Client: Which surface of this target, a DUF3828 domain-containing protein, does the minibinder cover?

The target: MRLVPLAASLFLALTGLANAQAYDTPQDLLEAFYEPYVSGEFYEDESPFRSAALQALYDADADSTPAGEMGALSFDPYIDGQDYELTDFVIGEPQIDGDTAIVDVDFRNFGAARHLTYDLVFEDGGWRIDDVVSTNPENQYRLSEIFAGAASIAN

The starting 82-residue binder: QSFMDLKNPKNLELVKEFIKKAKEKGYSLEEIKNIHKNKELKDFARKFLKEYFEKIGAKPPFPIKEFFKAVVKVAKEIEKEQ

In silico complex, binder last:
């Protein structure tokens, strides 16, 4: 009878997919999220950092994008750019209101100053990225609005 | 994520051409699968993309990390076929 070993193997494979971190503070979340950007690396899967609402926007974009076509994002909204070499990275003081927070992030990317404002939510035992805003005059955006605009046009 | 949708034949061709050139420069398939750990290979990818898009008068329509993710995905598929 080998049922228990097979079931254990299956559960272990599934637990590998649930590698979400519990981030107790907005700072811990954003430090972890930006760590590969600062070191010149990348996560293969950034979905553990996202709120359910933000992940649903990513999923809807993927689902509504015809095979072989581009989705809603043509740039990296977390660095306001296409490529990254970050210096002078600073997480501002979080403005926390219950299960939501607003946090400013500042850095230089290839020497150019960048400023982003994050909407964070506390859910499922940790802080998550819910939205991000750029007020850069040369590239103004709110990530959720980029997804909303693309959904309208895709029809 | 669908920024570099590999069902687009132009995206798949671009990624495969990069992998071919990386192998010609001496990078193993294992090194290419681990491009996130290899600054020189990432810099080679940046140069490759710059040259490609300059030749056609365009800008890359995707963030650089999405190209790296696509490289990893295609390199893993090539390994499975061998």
């Amino acid at each position: 009878m080998r049922l228990v070993p097979l079931a254990a193997s299956l559960f272990l494979a599934l637990t590998g997919l649930a590698n979400a971190q519990a981030y107790d503070t907005p700072q811990d979340l954003l430090e972890a999220f930006y760590e590969p950007y600062v070191s010149g690396e990348f996560y293969e899967d950034e979905s553990p950092f996202r709120s359910a609402a933000l992940q649903a926007l990513y999923d809807a974009d993927a689902d509504s994008t015809p095979a072989g076509e581009m989705g809603a994002l043509s740039f990296d909204p977390y660095i306001d750019g296409q490529d990254y070499e970050l210096t002078d990275f600073v997480i501002g003081e979080p403005q926390i209101d219950g299960d939501t927070a607003i946090v400013d992030v500042d850095f230089r990317n290839f020497g150019a100053a960048r400023h982003l404002t994050y909407d964070l939510v506390f859910e499922d035992g940790g802080w998550r990225i819910d939205d991000v805003v750029s007020t850069n005059p040369e590239n103004q955006y709110r990530l959720s609005e980029i997804f909303a605009g693309a959904a309208s046009i895709a029809n | 994520q669908s920024f570099m949708d590999l069902k687009n034949p132009k995206n798949l061709e671009l990624v495969k051409e990069f992998i071919k050139k990386a192998k010609e420069k001496g990078y193993s398939l294992e090194e290419i699968k681990n491009i996130h750990k290899n600054k020189e290979l990432k810099d080679f990818a940046r140069k490759f993309l710059k040259e490609y898009f300059e030749k056609i008068g365009a800008k890359p329509p995707f963030p650089i990390k999405e190209f790296f993710k696509a490289v990893v995905k295609v390199a893993k598929e090539i390994e499975k076929e061998q």

Consultant: A largely acidic patch of loops with exposed aromatic rings. Binder Ile35, His36, Phe68 and Lys69 surround target Phe42, while binder Arg46, Lys65 and Lys76 pair with nearby carboxylates. Every structure and effect on binding here comes from computation rather than experiment.

Client: What does the variant Ser2Ile/Pro63Ile do?

Consultant: It brings a predicted loss. Binder position 2 has no stable partner either way. Ile63 rests against target Phe75 and Asp76 as proline does, but binder Pro60 loses its backbone hydrogen bond to target Gln82. Proline's rigidity may help shape this binder loop.

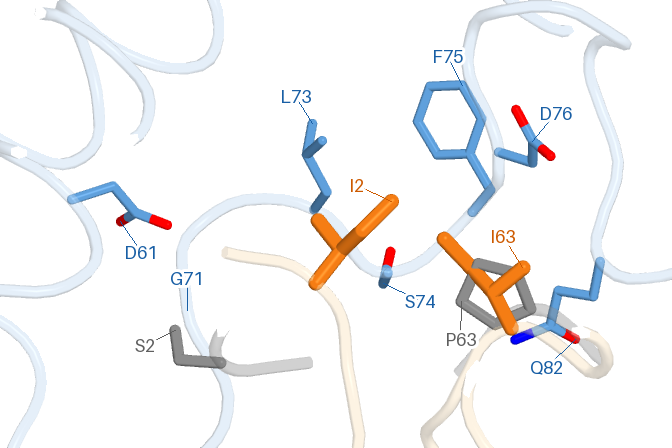
Ser2Ile/Pro63Ile near target Leu73, Phe75, Asp76 and Gln82, with old side chains gray, new ones orange and target residues blue. The close-ups each come from a single predicted structure, whose polar contacts are dashed; the description keeps to bonds found in a majority of the models.

Client: And Ser2Ala/Pro63Leu?

Consultant: This is also predicted to destabilize the complex. Ala2 finds no partner, and Leu63 keeps proline's target neighbors. Contacts come and go elsewhere, but the bond from binder Pro60 to target Gln82 disappears again, suggesting that hydrophobic bulk cannot replace the ring.

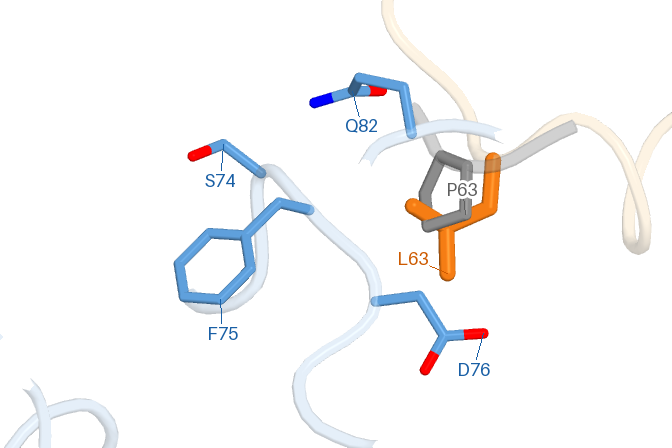
Pro63Leu beside target Ser74, Phe75, Asp76 and Gln82.

Client: What about Phe62Leu, in the same loop?

Consultant: A predicted loss. Either side chain only grazes target Ser74 and Gln82, yet the same Pro60 bond goes. The phenylalanine may matter by supporting the binder's own loop.

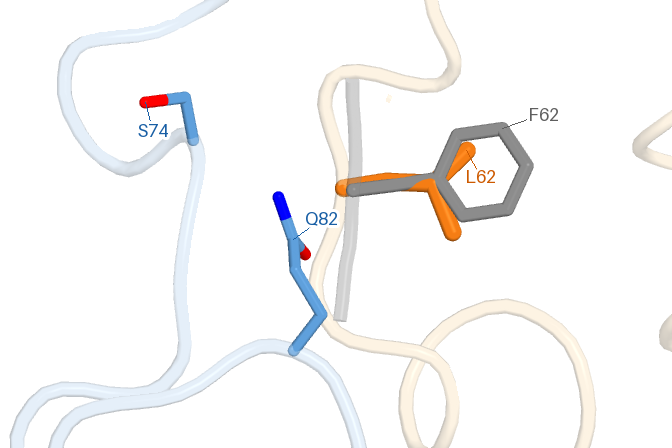
Phe62Leu beside target Ser74 and Gln82.

Client: How does Lys7Arg/Arg46Lys fare?

Consultant: Predicted binding is essentially unchanged, so the starting design remains the incumbent, the best so far. Binder position 7 makes no lasting contact, and Lys46, in helix 3, preserves arginine's salt bridge to target Asp83 with less packing. The pose shifts, and binder Asn11 replaces Asn8 in bonding to the backbone of target Gly68.

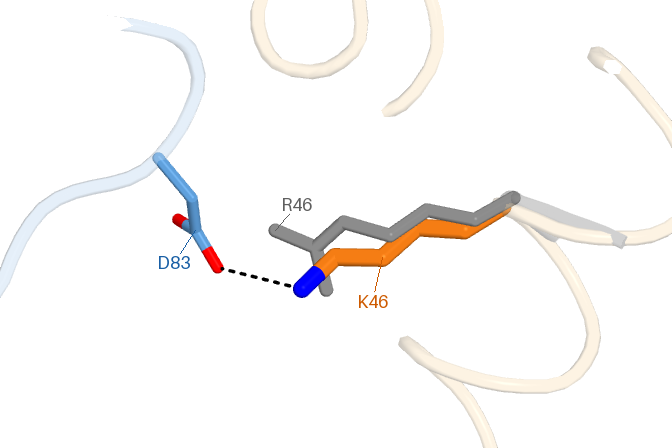
Arg46Lys at target Asp83, with the old binder laid onto the new pose.

Client: What happens with Phe3Tyr/Ile35Leu?

Consultant: A predicted gain makes this the incumbent. In the binder's opening loop, Phe3 only brushes target Met70 and Leu73, whereas Tyr3 settles against target Tyr58 and Leu73. Leu35, in helix 2, stays on target Phe42, and binder Lys42 adds contact with that ring and a salt bridge to target Glu41. Closer packing may explain the gain, but neither mutation can take sole credit.

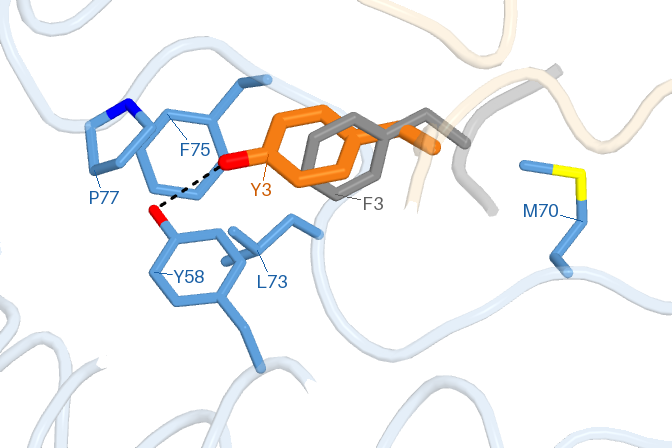
Phe3Tyr among target Tyr58, Met70, Leu73 and Phe75.

Client: And Ile64Lys/Lys65Met, in helix 4?

Consultant: The predicted loss is large, with no reliable placement of the binder. In the incumbent, Ile64 bonds backbone to backbone with target Gln82 and lies against Asp83 and Tyr84. Binder Lys65 hydrogen-bonds to target Tyr37 and pairs with Glu46 and Asp76. Adding charge at a packing site or removing it between carboxylates could each be responsible.

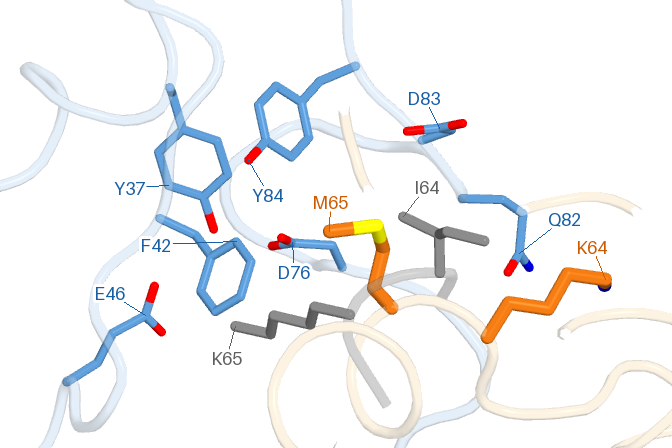
Ile64Lys/Lys65Met with target Tyr37, Glu46, Asp76, Gln82, Asp83 and Tyr84.

Client: What does Lys69Phe do on that helix?

Consultant: It is predicted to destabilize the complex severely. Lysine lies along target Phe42 and Glu44 and forms a salt bridge with Glu46. Phenylalanine meets target Phe42 and Tyr43 but forfeits the bridge, and binder Leu35 and His36 come away from Phe42. This acidic site seems to suit a flexible cation better than a ring.

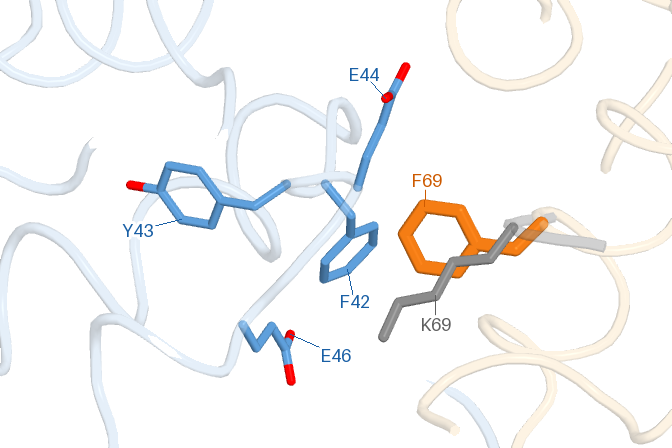
Lys69Phe beside target Phe42, Tyr43, Glu44 and Glu46.

Client: How about His36Tyr/Ile64Arg?

Consultant: Another large predicted loss, and the pose is too uncertain to read new contacts. The mutations alter the binder's contact sites for target Phe42 and for Asp83 and Tyr84. A cation at binder position 64 is again suspect, though the larger ring at 36 could also be at fault.

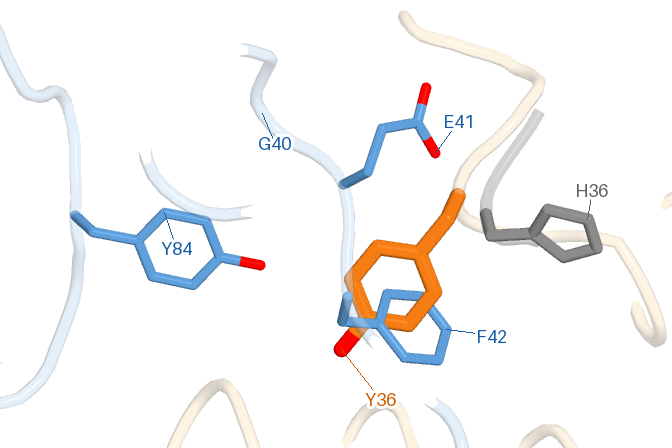
His36Tyr near target Glu41, Phe42 and Tyr84, with the variant laid onto the earlier design's pose.

Client: And Gln1Asn?

Consultant: No appreciable change is predicted, and the incumbent stays. The binder's terminal glutamine skims target Asp45 and Ala62, and asparagine skims only Ala62, so little seems at stake.

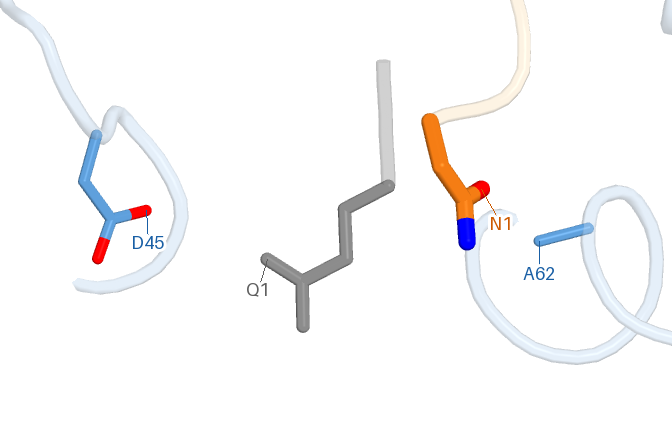
Gln1Asn near target Asp45 and Ala62.

Client: What comes of Asp5Leu/Arg46Lys?

Consultant: A predicted loss. Lys46 retains the packing and salt bridge with target Asp83. Binder position 5 moves from the fringe of target Ala67 and Gly68 to that of Met70; binder Met4 and Lys7 gain contacts, while Tyr3 leaves target Leu73. Since Arg46Lys is tolerated in the earlier pairing, leucine rearranging the opening loop is the likelier cause.

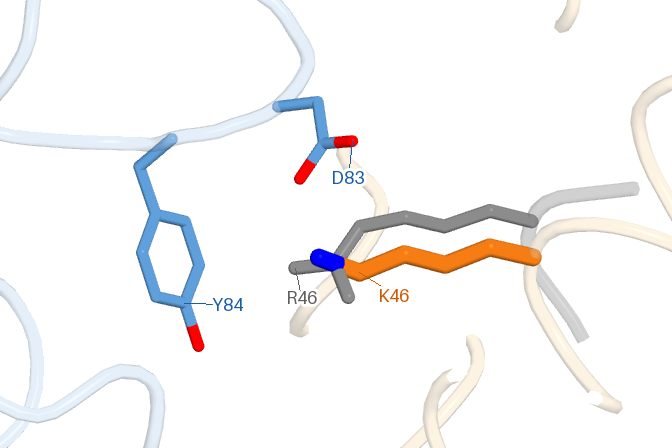
Arg46Lys beside target Asp83 and Tyr84.

Client: What about Gln1Met/Pro63Gln?

Consultant: The pair is predicted to destabilize the complex strongly. Met1 makes only glancing contacts. Gln63 keeps proline's neighbors and adds a hydrogen bond to the backbone of target Phe75, but binder Lys42 loses its hold on target Glu41 and Phe42, and binder Lys65 fits less closely against target Tyr37. The new bond may not repay the loss of proline's constraint.

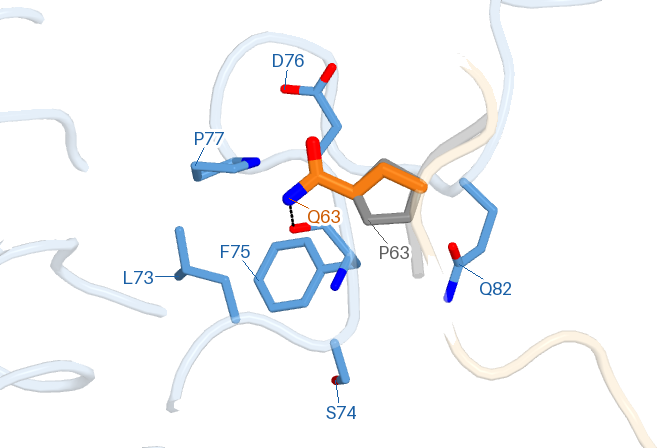
Pro63Gln among target Ser74, Phe75, Asp76 and Gln82.

Client: And Lys65Tyr on its own?

Consultant: That single mutation gives a large predicted loss and leaves no dependable pose. Lysine's amine can serve target Tyr37, Glu46 and Asp76 together, which a bulky, neutral phenol presumably cannot.

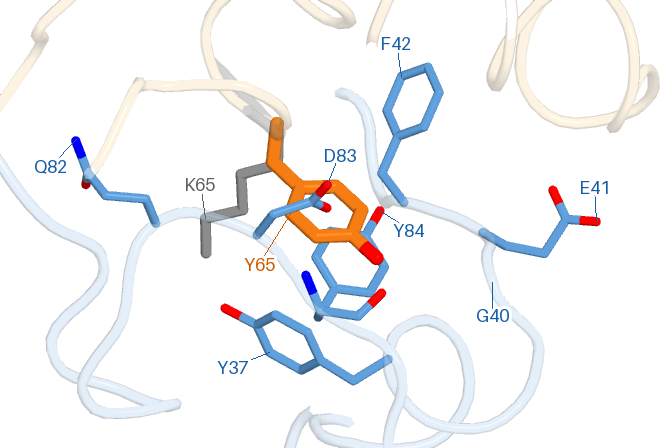
Lys65Tyr near target Tyr37, Phe42 and Tyr84, with the variant laid onto the earlier design's pose.

Client: How does His36Phe/Pro61Ser do?

Consultant: It shows a large predicted loss. Phe36 reaches target Gly40 as well as Phe42, but binder Leu35 and Lys42 lose contact with that target ring. In the binder loop, Pro61 sits against target Met70, which Ser61 scarcely reaches. Crowding at 36, a looser loop, or both could explain it.

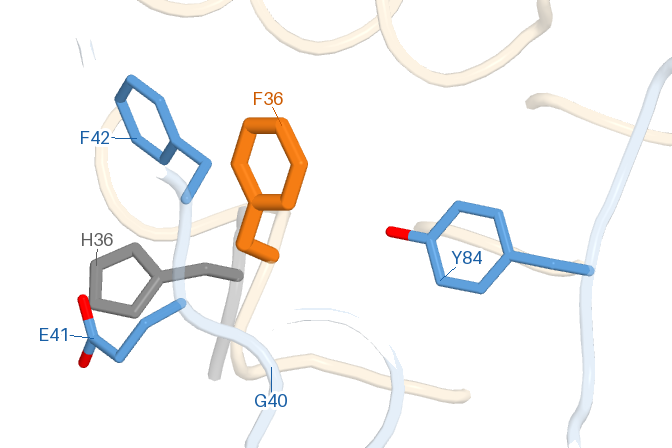
His36Phe near target Gly40, Glu41 and Phe42, with the old binder laid onto the new pose.

Client: What does Tyr3Phe/Met4Phe change?

Consultant: Predicted binding stays about level, so the incumbent stands. Phe3 keeps target Leu73 but gives up Tyr58, and binder position 4 has no consistent partner before or after. The tyrosine hydroxyl therefore looks dispensable, at least in this pairing.

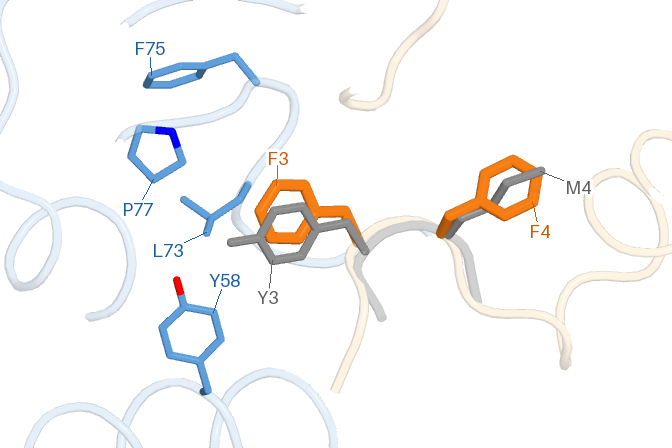
Tyr3Phe/Met4Phe near target Tyr58, Leu73, Phe75 and Pro77.

Client: And Asp5Asn?

Consultant: It is predicted to stabilize the complex and joins the incumbent. Aspartate lightly touches target Ala67 and Gly68, and asparagine lightly touches Thr65 and Glu69, while binder Asn8 loses its bond to target Gly68. These contacts do not explain the gain. Removing a negative charge near an acidic surface may help.

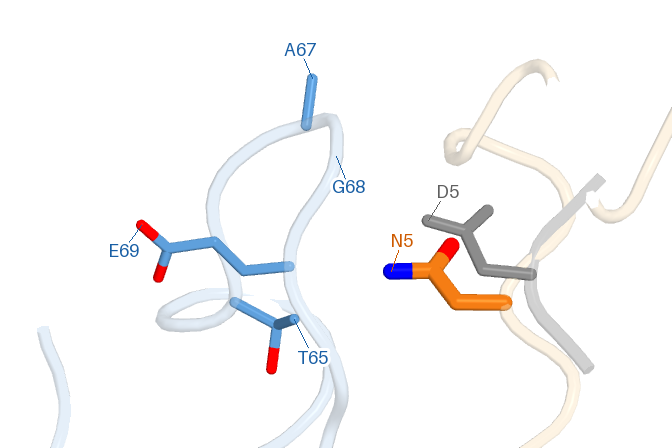
Asp5Asn beside target Thr65, Ala67, Gly68 and Glu69.

Client: How does Gln1Asn/Ala70Gly compare?

Consultant: The predicted effect is neutral, so neither mutation is kept. Neither binder position holds a regular contact with the target, before or after. Elsewhere, binder Asn5 and Asn8 gain bonds to the backbone of target Glu69 and Gly68, while binder Tyr3 slips off target Leu73. These shifts may offset one another.

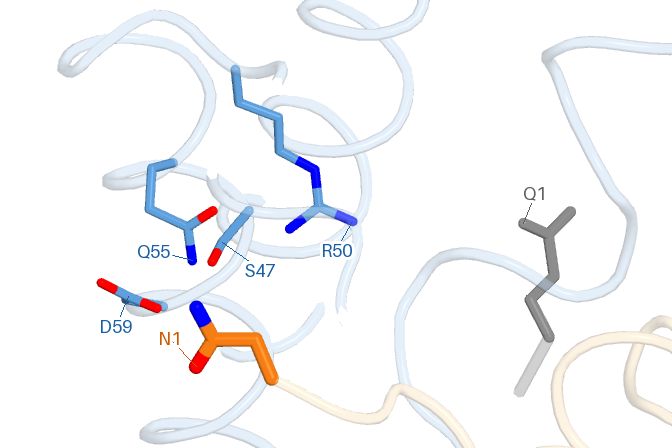
Gln1Asn with target Ser47, Arg50, Gln55 and Asp59, the old binder laid onto the new pose.

Client: What about His36Ser/Lys69Arg?

Consultant: A predicted gain, and both mutations are carried forward. Ser36 keeps histidine's contact with target Phe42 and adds a hydrogen bond to its backbone. Arg69 preserves lysine's packing and bridge to target Glu46 and adds bonds to the backbone of Tyr43 and Glu44, though it remains near the target's positive Arg50. Binder Lys37 also pairs with target Glu41. A small hydroxyl and a broad guanidinium both plausibly suit exposed loop backbone, but their contributions cannot be separated.

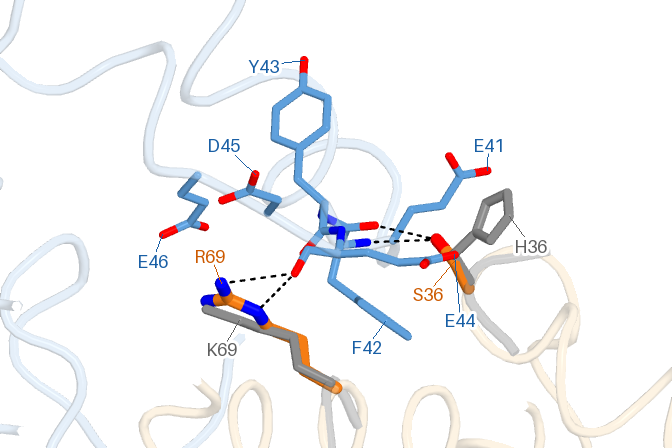
His36Ser/Lys69Arg along target Glu41, Phe42, Tyr43, Glu44 and Glu46.

Client: And Asn5His/Arg46Gln?

Consultant: This variant suffers a large predicted loss. His5 trades asparagine's bond to the backbone of target Glu69 for one to Gly71, and leans on target Thr65 and Met70. Gln46 hardly reaches target Asp83, so arginine's salt bridge is gone. Binder Ser36 also loses its backbone bond to target Phe42, and binder Lys37 parts from target Glu41. The missing charge at 46 is a likely cause, though histidine may contribute.

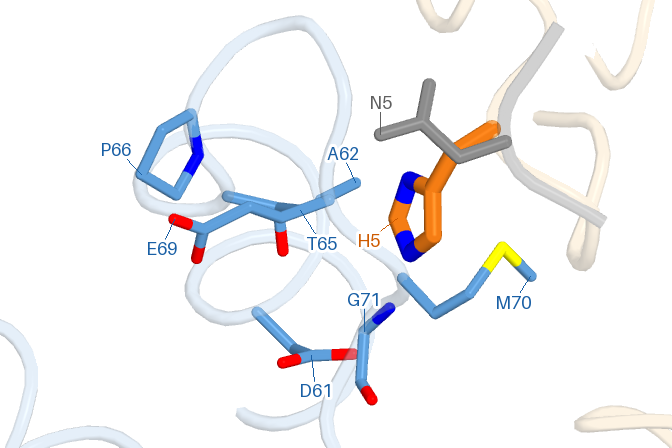
Asn5His among target Thr65, Glu69, Met70 and Gly71.

Client: Which design comes out best overall?

Consultant: The incumbent carrying Phe3Tyr/Asp5Asn/Ile35Leu/His36Ser/Lys69Arg. It shows a large predicted gain over the start, and its interface is modelled with confidence.

Its sequence: QSYMNLKNPKNLELVKEFIKKAKEKGYSLEEIKNLSKNKELKDFARKFLKEYFEKIGAKPPFPIKEFFRAVVKVAKEIEKEQ

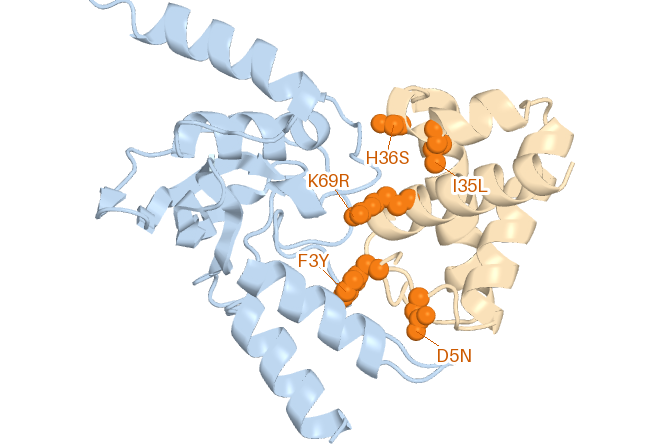
The whole final complex, with the target pale blue, the binder pale orange and the side chains that differ from the start as orange spheres.

Client: So what does this target want from a binder?

Consultant: The predictions favor positive side chains facing its carboxylates: lysine at binder position 65 between target Glu46 and Asp76, arginine at 69 along target Phe42 to Glu46, and a cation at 46 for target Asp83. Around target Phe42, they favor leucine at binder position 35 and a small hydrogen-bonding serine at 36, alongside binder Phe68.

They also favor keeping binder Ile64 against target Asp83 and Tyr84, and the binder's Pro61, Phe62 and Pro63, which probably shape the loop that meets target Gln82. In the binder's opening loop, an aromatic ring at 3 and a neutral amide at 5 fit well, while position 1 appears to matter little.

The predictions argue against removing the charge at 65 or 69, or swapping Phe62 for leucine. With less certainty, because those mutations come in pairs, they also disfavor a neutral residue at 46, a cation at 64, a larger ring at 36, leucine at 5 and replacing Pro61 or Pro63.